Q: What surface does this nanobody cover, and on which protein?

Target sequence: MPSILQTVKRDNEGYLLNPDDWSETLMEQLATEQALVLSAEQRSIVLFIREYYEANATVPEARKLLKYMREQWGEDKGTRKYLYQLFPHGYAQQACKMAGMRKPLKLMLDV

Starting nanobody: QVQLQESGGGLVQAGGSLRLSCAASGNTSNIFRSGWYRQAPGKEREFVASILNPFFLKYADSVKGRFTISRDNAKNTVYLQMNSLKPEDTAVYYCAVRTLTGGYSSGEYNYWGQGTQVTVSS

Here is the predicted structure of the unmutated complex.
């Protein structure tokens, strides 16, 4: 499959400049760039962020994401600790980037 | 693979109620989002409701306040409770799911049921 990363505009940290360029194929290629094959839980989080953005024109706050995780997998997996285990390099650098977001505002980094 | 089977359709008088069911089988743990769509004769299929989980629901404006989507995970079944039915609600109702894998854009549904007819008489 040819890489579509070369056909989309990205900032110098690799975030998409236009979130509307996103596709699941692009999500997979962004994950591969970070040497990841997304697990079911990682993929669920990335897709939740994408759906939330499409509905609300913004990225979910950490609290909203943790509530989603609790509803999906229970209290012990609905924590900042578990989120960091899934994305060790950070919610913004991994999950939001793979969801096709622009570089997030500082308040998202208060995870 | 996910297989979907709708039931609960039928003929009902205006003002009445029906509950549609969508039973899922196969790889049900791969389901990310479930939804209901409808199509009246000569019209395009239109969105009715979707559920990601109990805190993340969506409804079309035309059904908001009258229809409720819900899910029973133990039975792998999604429901559409339809109250205060109007003749304009007459359509074939389809359930659909979006799985965690497959598709190339958000909002796409991978698997569809065969549909169940709802007819609302005046």
């Amino acid at each position: 499959m040819p890489s579509i990363l070369q056909t989309v505009k990205r900032d110098n940290e690799g975030y998409l400049l236009n979130p509307d360029d996103w596709s699941e194929t692009l999500m997979e290629q962004l994950a591969t760039e970070q040497a990841l094959v997304l697990s079911a839980e990682q993929r669920s989080i990335v897709l939740f962020i994408r759906e939330y953005y499409e509905a609300n024109a913004t990225v979910p706050e950490a609290r909203k994401l943790l509530k989603y995780m609790r509803e999906q997998w229970g209290e012990d997996k609905g924590t900042r600790k578990y989120l960091y285990q899934l994305f060790p390099h950070g919610y913004a650098q991994q999950a939001c980037k793979m969801a096709g977001m622009r570089k997030p505002l500082k308040l998202m980094l208060d995870v | 693979q996910v297989q979907l089977q709708e039931s609960g359709g039928g003929l009902v008088q205006a003002g009445g109620s029906l509950r549609l069911s969508c039973a899922a089988s196969g790889n049900t743990s791969n389901i990310f989002r479930s939804g209901w769509y409808r199509q009246a004769p000569g019209k395009e299929r239109e969105f009715v409701a979707s559920i990601l989980n109990p805190f993340f629901l969506k409804y079309a404006d035309s059904v908001k306040g009258r229809f409720t989507i819900s899910r029973d995970n133990a039975k792998n079944t999604v429901y559409l409770q339809m109250n205060s039915l109007k003749p304009e609600d007459t359509a074939v109702y389809y359930c659909a799911v979006r799985t965690l894998t497959g598709g190339y854009s958000s909002g796409e549904y991978n698997y569809w049921g065969q549909g169940t007819q709802v007819t609302v008489s005046s």

A: It covers a mostly helical patch of aromatic, aliphatic and charged side chains on a TusE/DsrC/DsvC family sulfur relay protein from Thiofilum. All structures and binding effects here are computed, not measured. Numbering is sequential along each chain, not an antibody scheme. Mutations are always in the binder, and each candidate is built on and compared with the template, the best design so far.

Q: What does F32Y/F55Y/L100Y do?

A: In CDR1, F32 rests on target L47, F48 and E51. F55 in CDR2 lies against target K67 and E71, and L100 in CDR3 against target S44. The modelled interaction gets much weaker. No reliable pose emerges, so contacts cannot explain why.

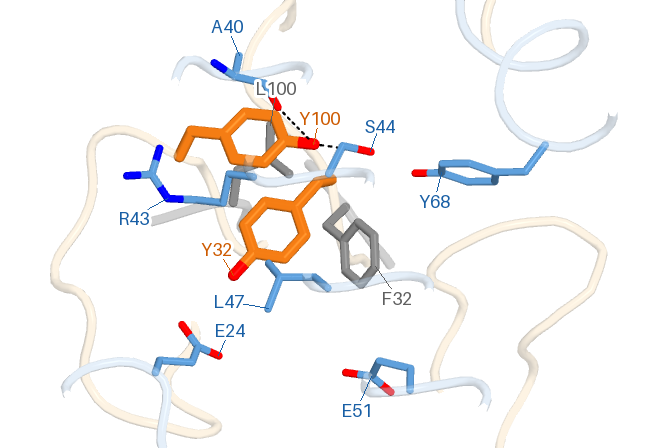
L100Y and F32Y near target S44, L47 and E51, with old side chains gray, new ones orange and target residues blue. The close-ups each come from a single predicted structure, whose polar contacts are dashed; only those that persist from model to model count as bonds in the text.

Q: And L52F/N53G/L100E?

A: L52 touches target F48, N53 meets target E71 and hydrogen-bonds to target Q72, and L100 covers target S44. This candidate is far inferior by the score. Its placement is uncertain, leaving the cause open.

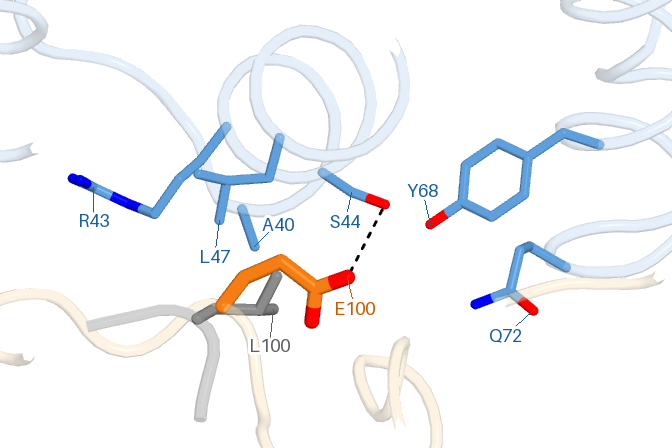
L100E beside target R43, S44 and L47.

Q: How about F32L/N53D/Y104F?

A: Along with the F32 ring and the N53 amide, this changes Y104, which grazes target E24. It is predicted to impair binding severely. There is no dependable pose, though an aspartate near target E71 could plausibly be repelled.

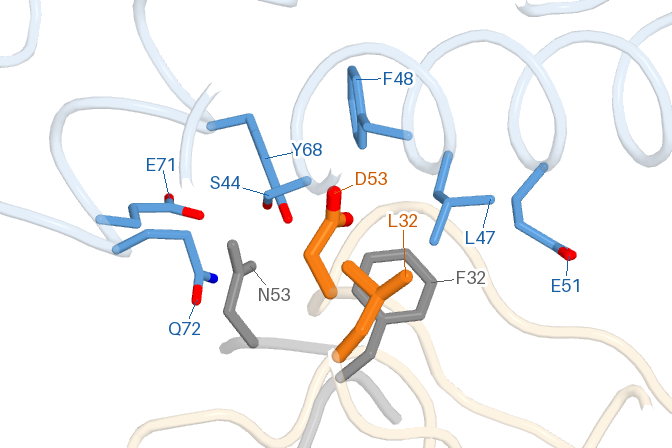
F32L and N53D with target F48, E71 and Q72.

Q: What happens with F55D alone?

A: The ring lying on target K67 and E71 becomes a short acid, and the modelled interaction is about unchanged, so the template stays. D55 forms a salt bridge with target K67 but sits near the like-charged E71, while binder F56 loses target K64 and Y68. Gain and cost may cancel.

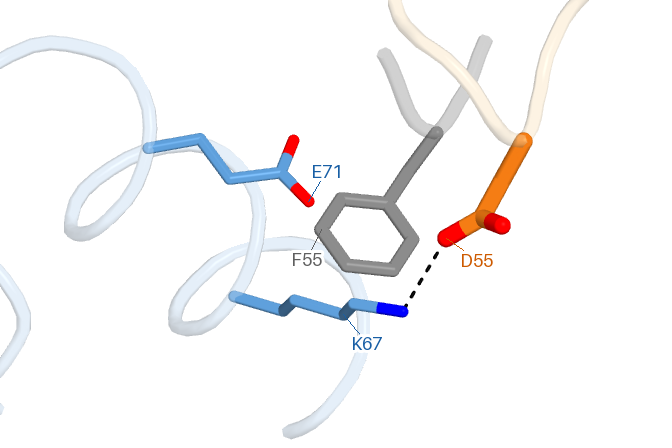
F55D next to target K67 and E71.

Q: What about F32W/S105K/S106N?

A: F32 sits on the patch around target L47, S105 has no steady partner, and S106 hydrogen-bonds to target E54. The candidate is less likely to bind, by the model. W32 keeps the packing and adds hydrogen bonds to target S44 and Y68, K105 bonds to the backbone of target D20, and N106 only brushes the target. These contacts do not readily explain the decline.

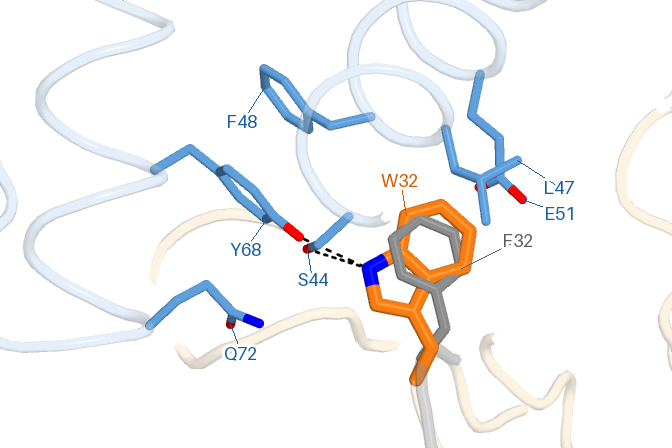
F32W among target S44, L47, F48 and Y68.

Q: And F32T/N53S/L100D?

A: These residues meet the target around F48, Q72 and S44, respectively. Replacing them makes the modelled interaction far weaker, with no trustworthy pose. Removing two hydrophobic side chains together may be the cost.

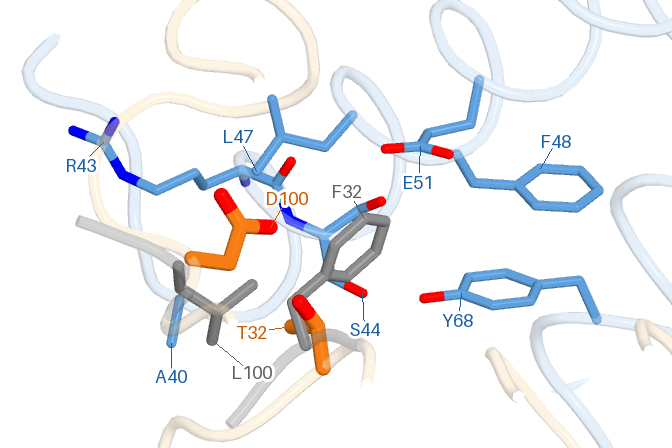
L100D and F32T, laid onto the template's pose, near target S44, L47 and F48.

Q: How does L100V/G102D/Y104A fare?

A: L100 contacts target S44, while G102 and Y104 skim target E24. The result is inferior by the score. V100 reaches target A40, R43 and S44, but D102 and A104 find no steady partner. Binder T101 loses target R43 and binder F56 loses target K64 and Y68, which may outweigh the local gain.

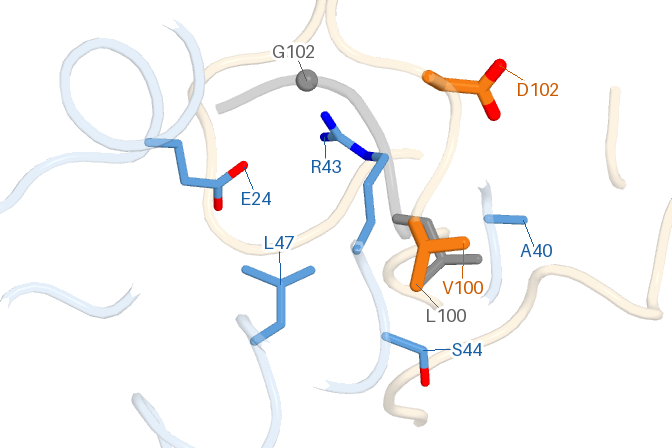
L100V and G102D with target E24, A40, R43 and S44.

Q: What comes of F32S/L52M/F55Y?

A: F32 and L52 share target F48, and F55 leans on target K67 and E71. By the model, binding becomes much less likely. The pose is unresolved, but serine probably cannot cover what the phenyl ring does.

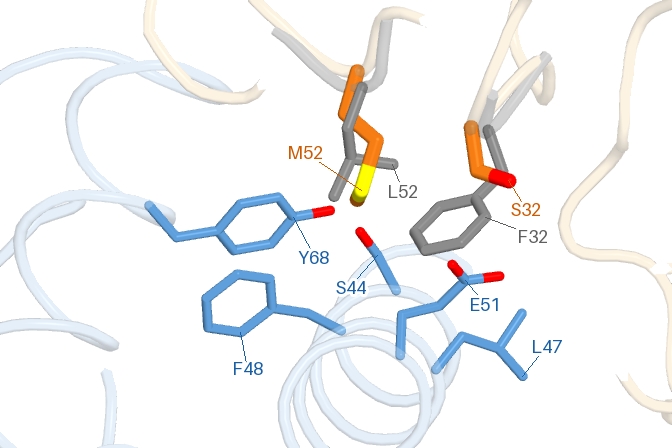
L52M and F32S, laid onto the template's pose, near target L47, F48 and E51.

Q: And S106N by itself?

A: S106 hydrogen-bonds to target E54, and replacing it leaves the design level by the score. N106 holds no steady contact, while binder R33 gains packing on target E51. The serine's bond appears dispensable. The starting nanobody remains the template.

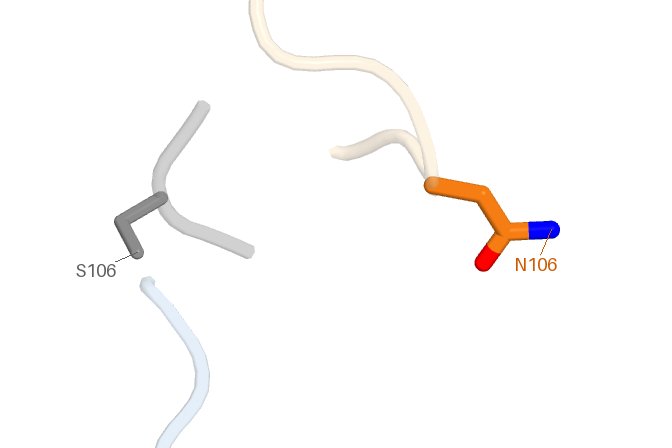
S106N, with the old binder laid onto the new pose and no target residue near enough to draw.

Q: What does N53S/F55D/F56L do?

A: N53 meets target E71 and Q72, F55 meets target K67 and E71, and F56 spans target F48, Y52, K64 and Y68. The modelled interaction gets stronger, and this becomes the template. S53 rests on target Y68, D55 bridges both target K64 and K67, and L56 fits against target F48, E51 and Y52. Since F55D alone is neutral, the smaller neighbors may help the acid reach both lysines, though neither is tested alone.

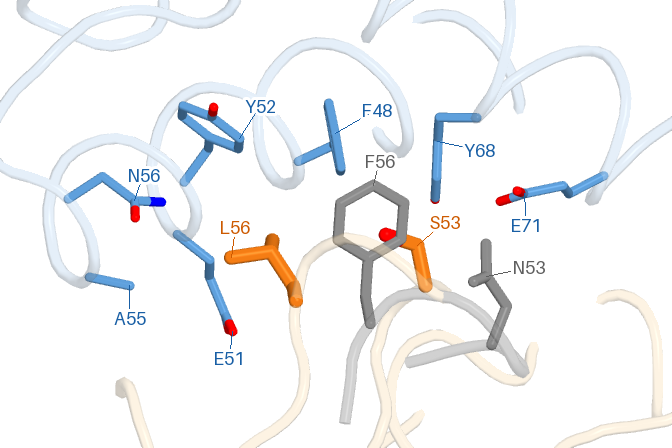
F56L and N53S with target F48, E51, Y52 and Y68.

Q: From there, what about F32W/L52F/L100F?

A: F32 and L52 both touch target F48 and E51, and L100 lies on target S44 with a backbone hydrogen bond to target R43. Enlarging all three is predicted to impair binding. The pose shifts: W32 loses target F48, and F100 meets target E24, M27, E28 and R43. The combined bulk may not fit the earlier arrangement.

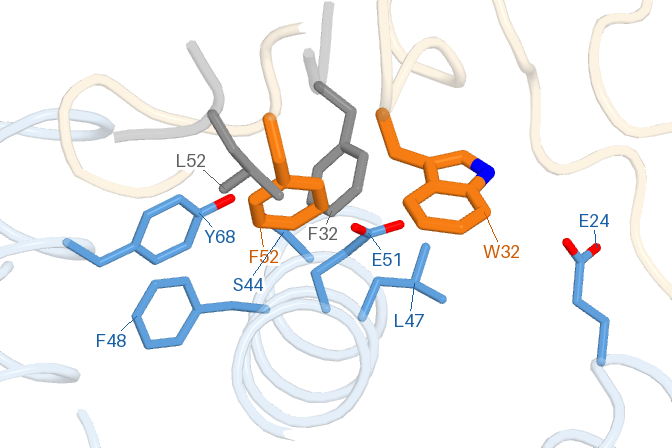
L52F and F32W near target L47, F48, E51 and Y68.

Q: And S53R/D55W/L100T?

A: S53 touches target Y68, D55 pairs with the two target lysines, and L100 holds target R43 and S44. By the score, this is far inferior. R53 bridges to target E71, W55 packs widely, and T100 keeps only target S44. The extra packing apparently cannot replace the lost lysine salt bridges and backbone bond.

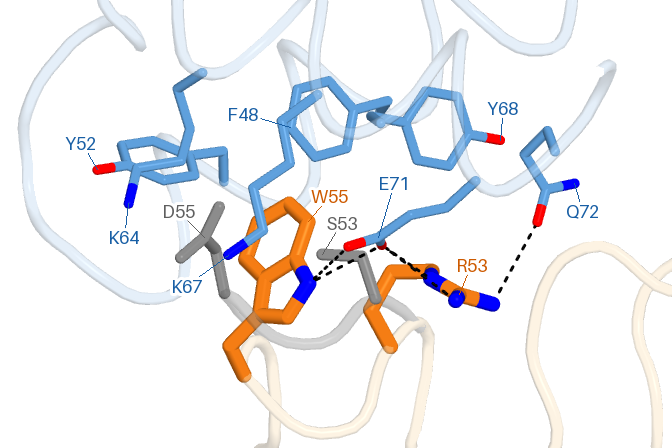
D55W and S53R with target K64, K67, Y68 and E71.

Q: What is the effect of P54E?

A: The proline rests against target E71. This mutation is predicted to improve binding and joins the template. Binder E54 forms a salt bridge with target K67 and a backbone hydrogen bond to target E71, and binder D55 gains packing on target K64. Glutamate supplies a charge and a backbone NH that proline lacks, which likely outweigh repulsion from target E71.

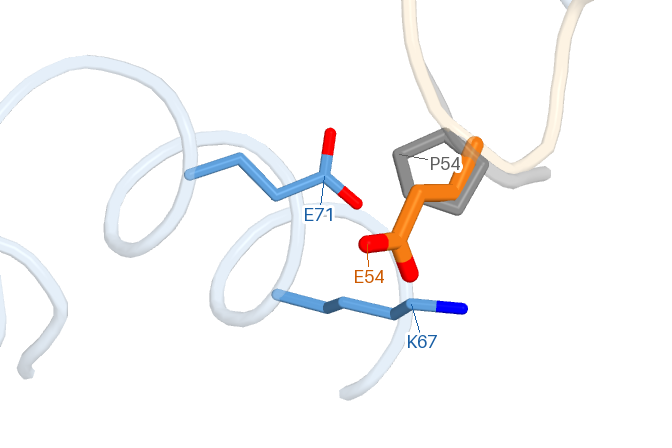
P54E beside target K67 and E71.

Q: How about D55N/L56I/R98L?

A: D55 bridges target K64 and K67, L56 covers target F48, E51 and Y52, and R98 pairs with target E24. The candidate is much less likely to bind, by the model. I56 keeps the same partners and L98 has none. N55 turns to target Y52 and N56, and binder S53 and E54 lose contacts too, suggesting that the aspartate helps anchor the loop.

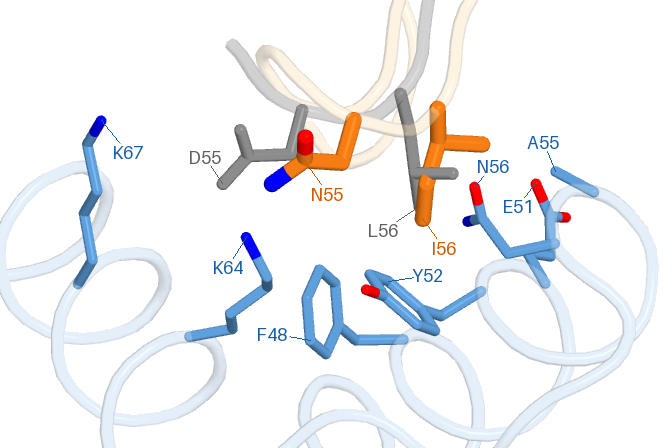
L56I and D55N with target Y52, N56, K64 and K67.

Q: And S106R?

A: In this template S106 has no steady target contact. Predicted binding hardly changes, so the mutation is not kept. The arginine finds no lasting partner either, which probably explains this.

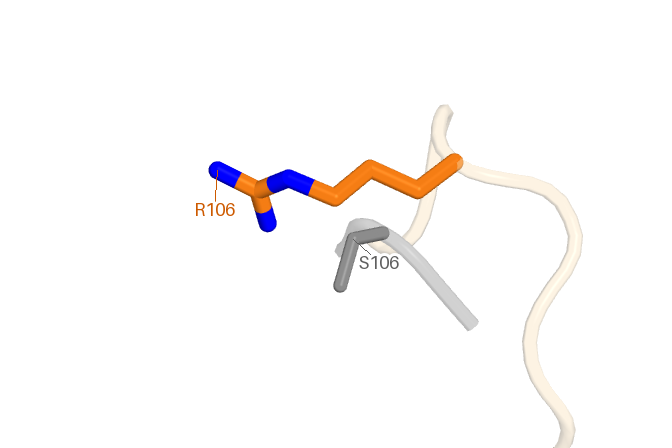
S106R, with no target residue close enough to show.

Q: What about L52I/R98L/S106R?

A: L52 touches target E51 and Y68, R98 bridges to target E24, and S106 is free. The combination is superior by the score and becomes the template. I52 keeps target E51, L98 has no steady contact, and R106 now makes a backbone hydrogen bond to target E24 and a salt bridge with target E54. Because S106R alone is neutral, the other mutations may let CDR3 settle differently, but their shares are unknown.

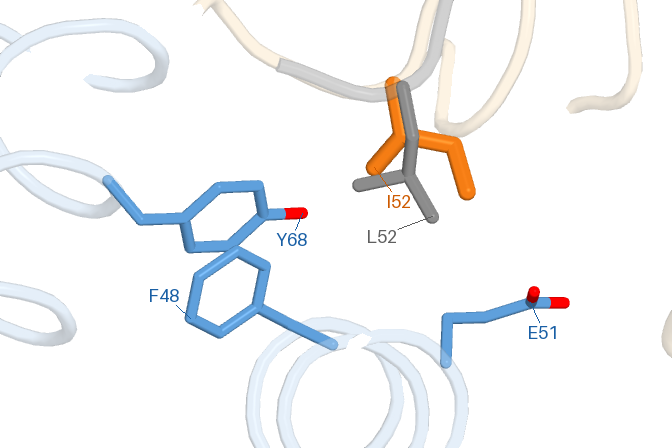
L52I near target F48, E51 and Y68.

Q: What does N110D do?

A: N110, in CDR3, has no stable contact with the target. The modelled interaction stays about as strong, and the template is unchanged. D110 is also unpaired, so its charge probably matters little.

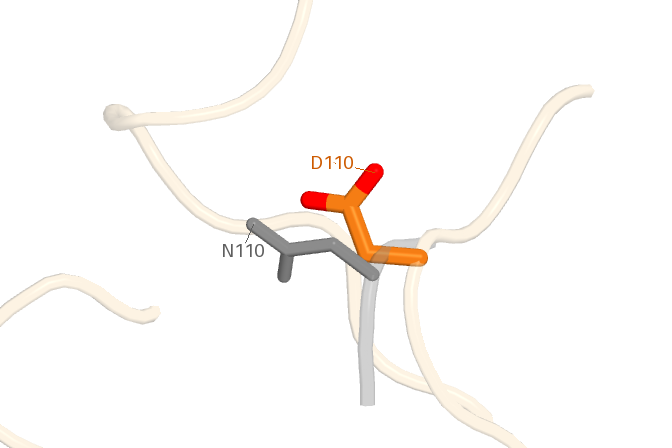
N110D, with no target residue within drawing distance.

Q: And I31P/S53T/E54R?

A: I31 grazes target Q72, S53 rests on target Y68, and binder E54 holds target K67 and E71. The modelled interaction gets weaker. P31 still grazes its partner and T53 adds target F48, but R54 puts a positive charge beside target K67. Trading a salt bridge for repulsion is the likeliest cause.

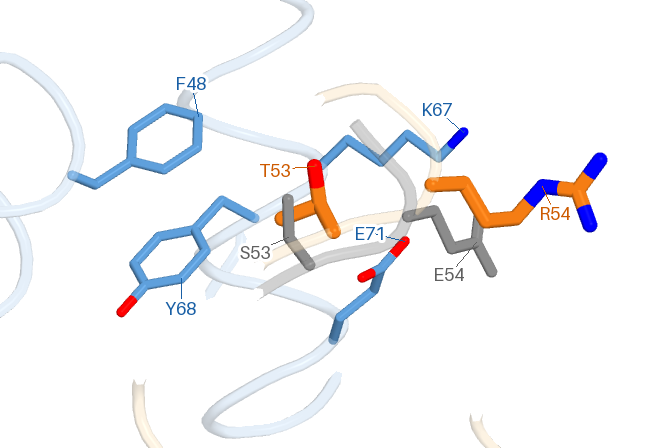
E54R and S53T with target F48, K67, Y68 and E71.

Q: How does I52T/D55E/L56V fare?

A: I52 touches target E51, D55 bridges both target lysines, and L56 lies on target F48, E51 and Y52. The change is predicted to impair binding greatly. The pose moves, E55 has no steady partner, and T52 and V56 merely brush the target near A55. Keeping the negative charge seems insufficient when its reach and the neighboring hydrophobic packing change.

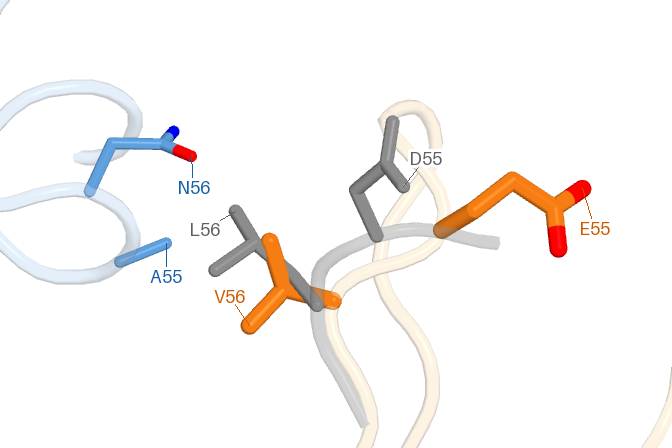
L56V and D55E near target A55 and N56, with the old binder laid onto the new pose.

Q: Which design comes out best overall?

A: The one carrying L52I/N53S/P54E/F55D/F56L/R98L/S106R, which is far superior to the start by the score and has a confidently predicted interface.

Final sequence: QVQLQESGGGLVQAGGSLRLSCAASGNTSNIFRSGWYRQAPGKEREFVASIISEDLLKYADSVKGRFTISRDNAKNTVYLQMNSLKPEDTAVYYCAVLTLTGGYSRGEYNYWGQGTQVTVSS

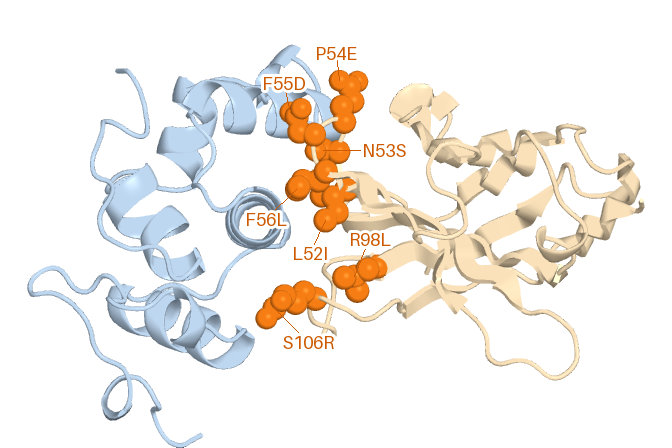
The final complex, with the target pale blue, the binder pale orange and side chains that differ from the start as orange spheres.

Q: So what does this target want from a binder?

A: The predictions favor a hydrophobic center flanked by matched charges. Binder F32 and L56 cover the patch formed by target L47, F48 and Y52, with I52 alongside and a small S53 against target Y68. On one flank, glutamate at binder position 54 and aspartate at 55 engage target K67 and K64. On the other, binder L100 lies on target R43, S44 and L47, and binder R106 reaches target E24 and E54. Unchanged binder R33 and K58 pair with target E51, and framework R71 with target E71.

The predictions disfavor a positive charge at binder position 54, replacing D55, and enlarging or shrinking several central side chains together. Every candidate replacing F32 or L100 also scores lower, though always with other mutations present. Only P54E shows a predicted gain on its own, so the remaining mutations are best treated as sets.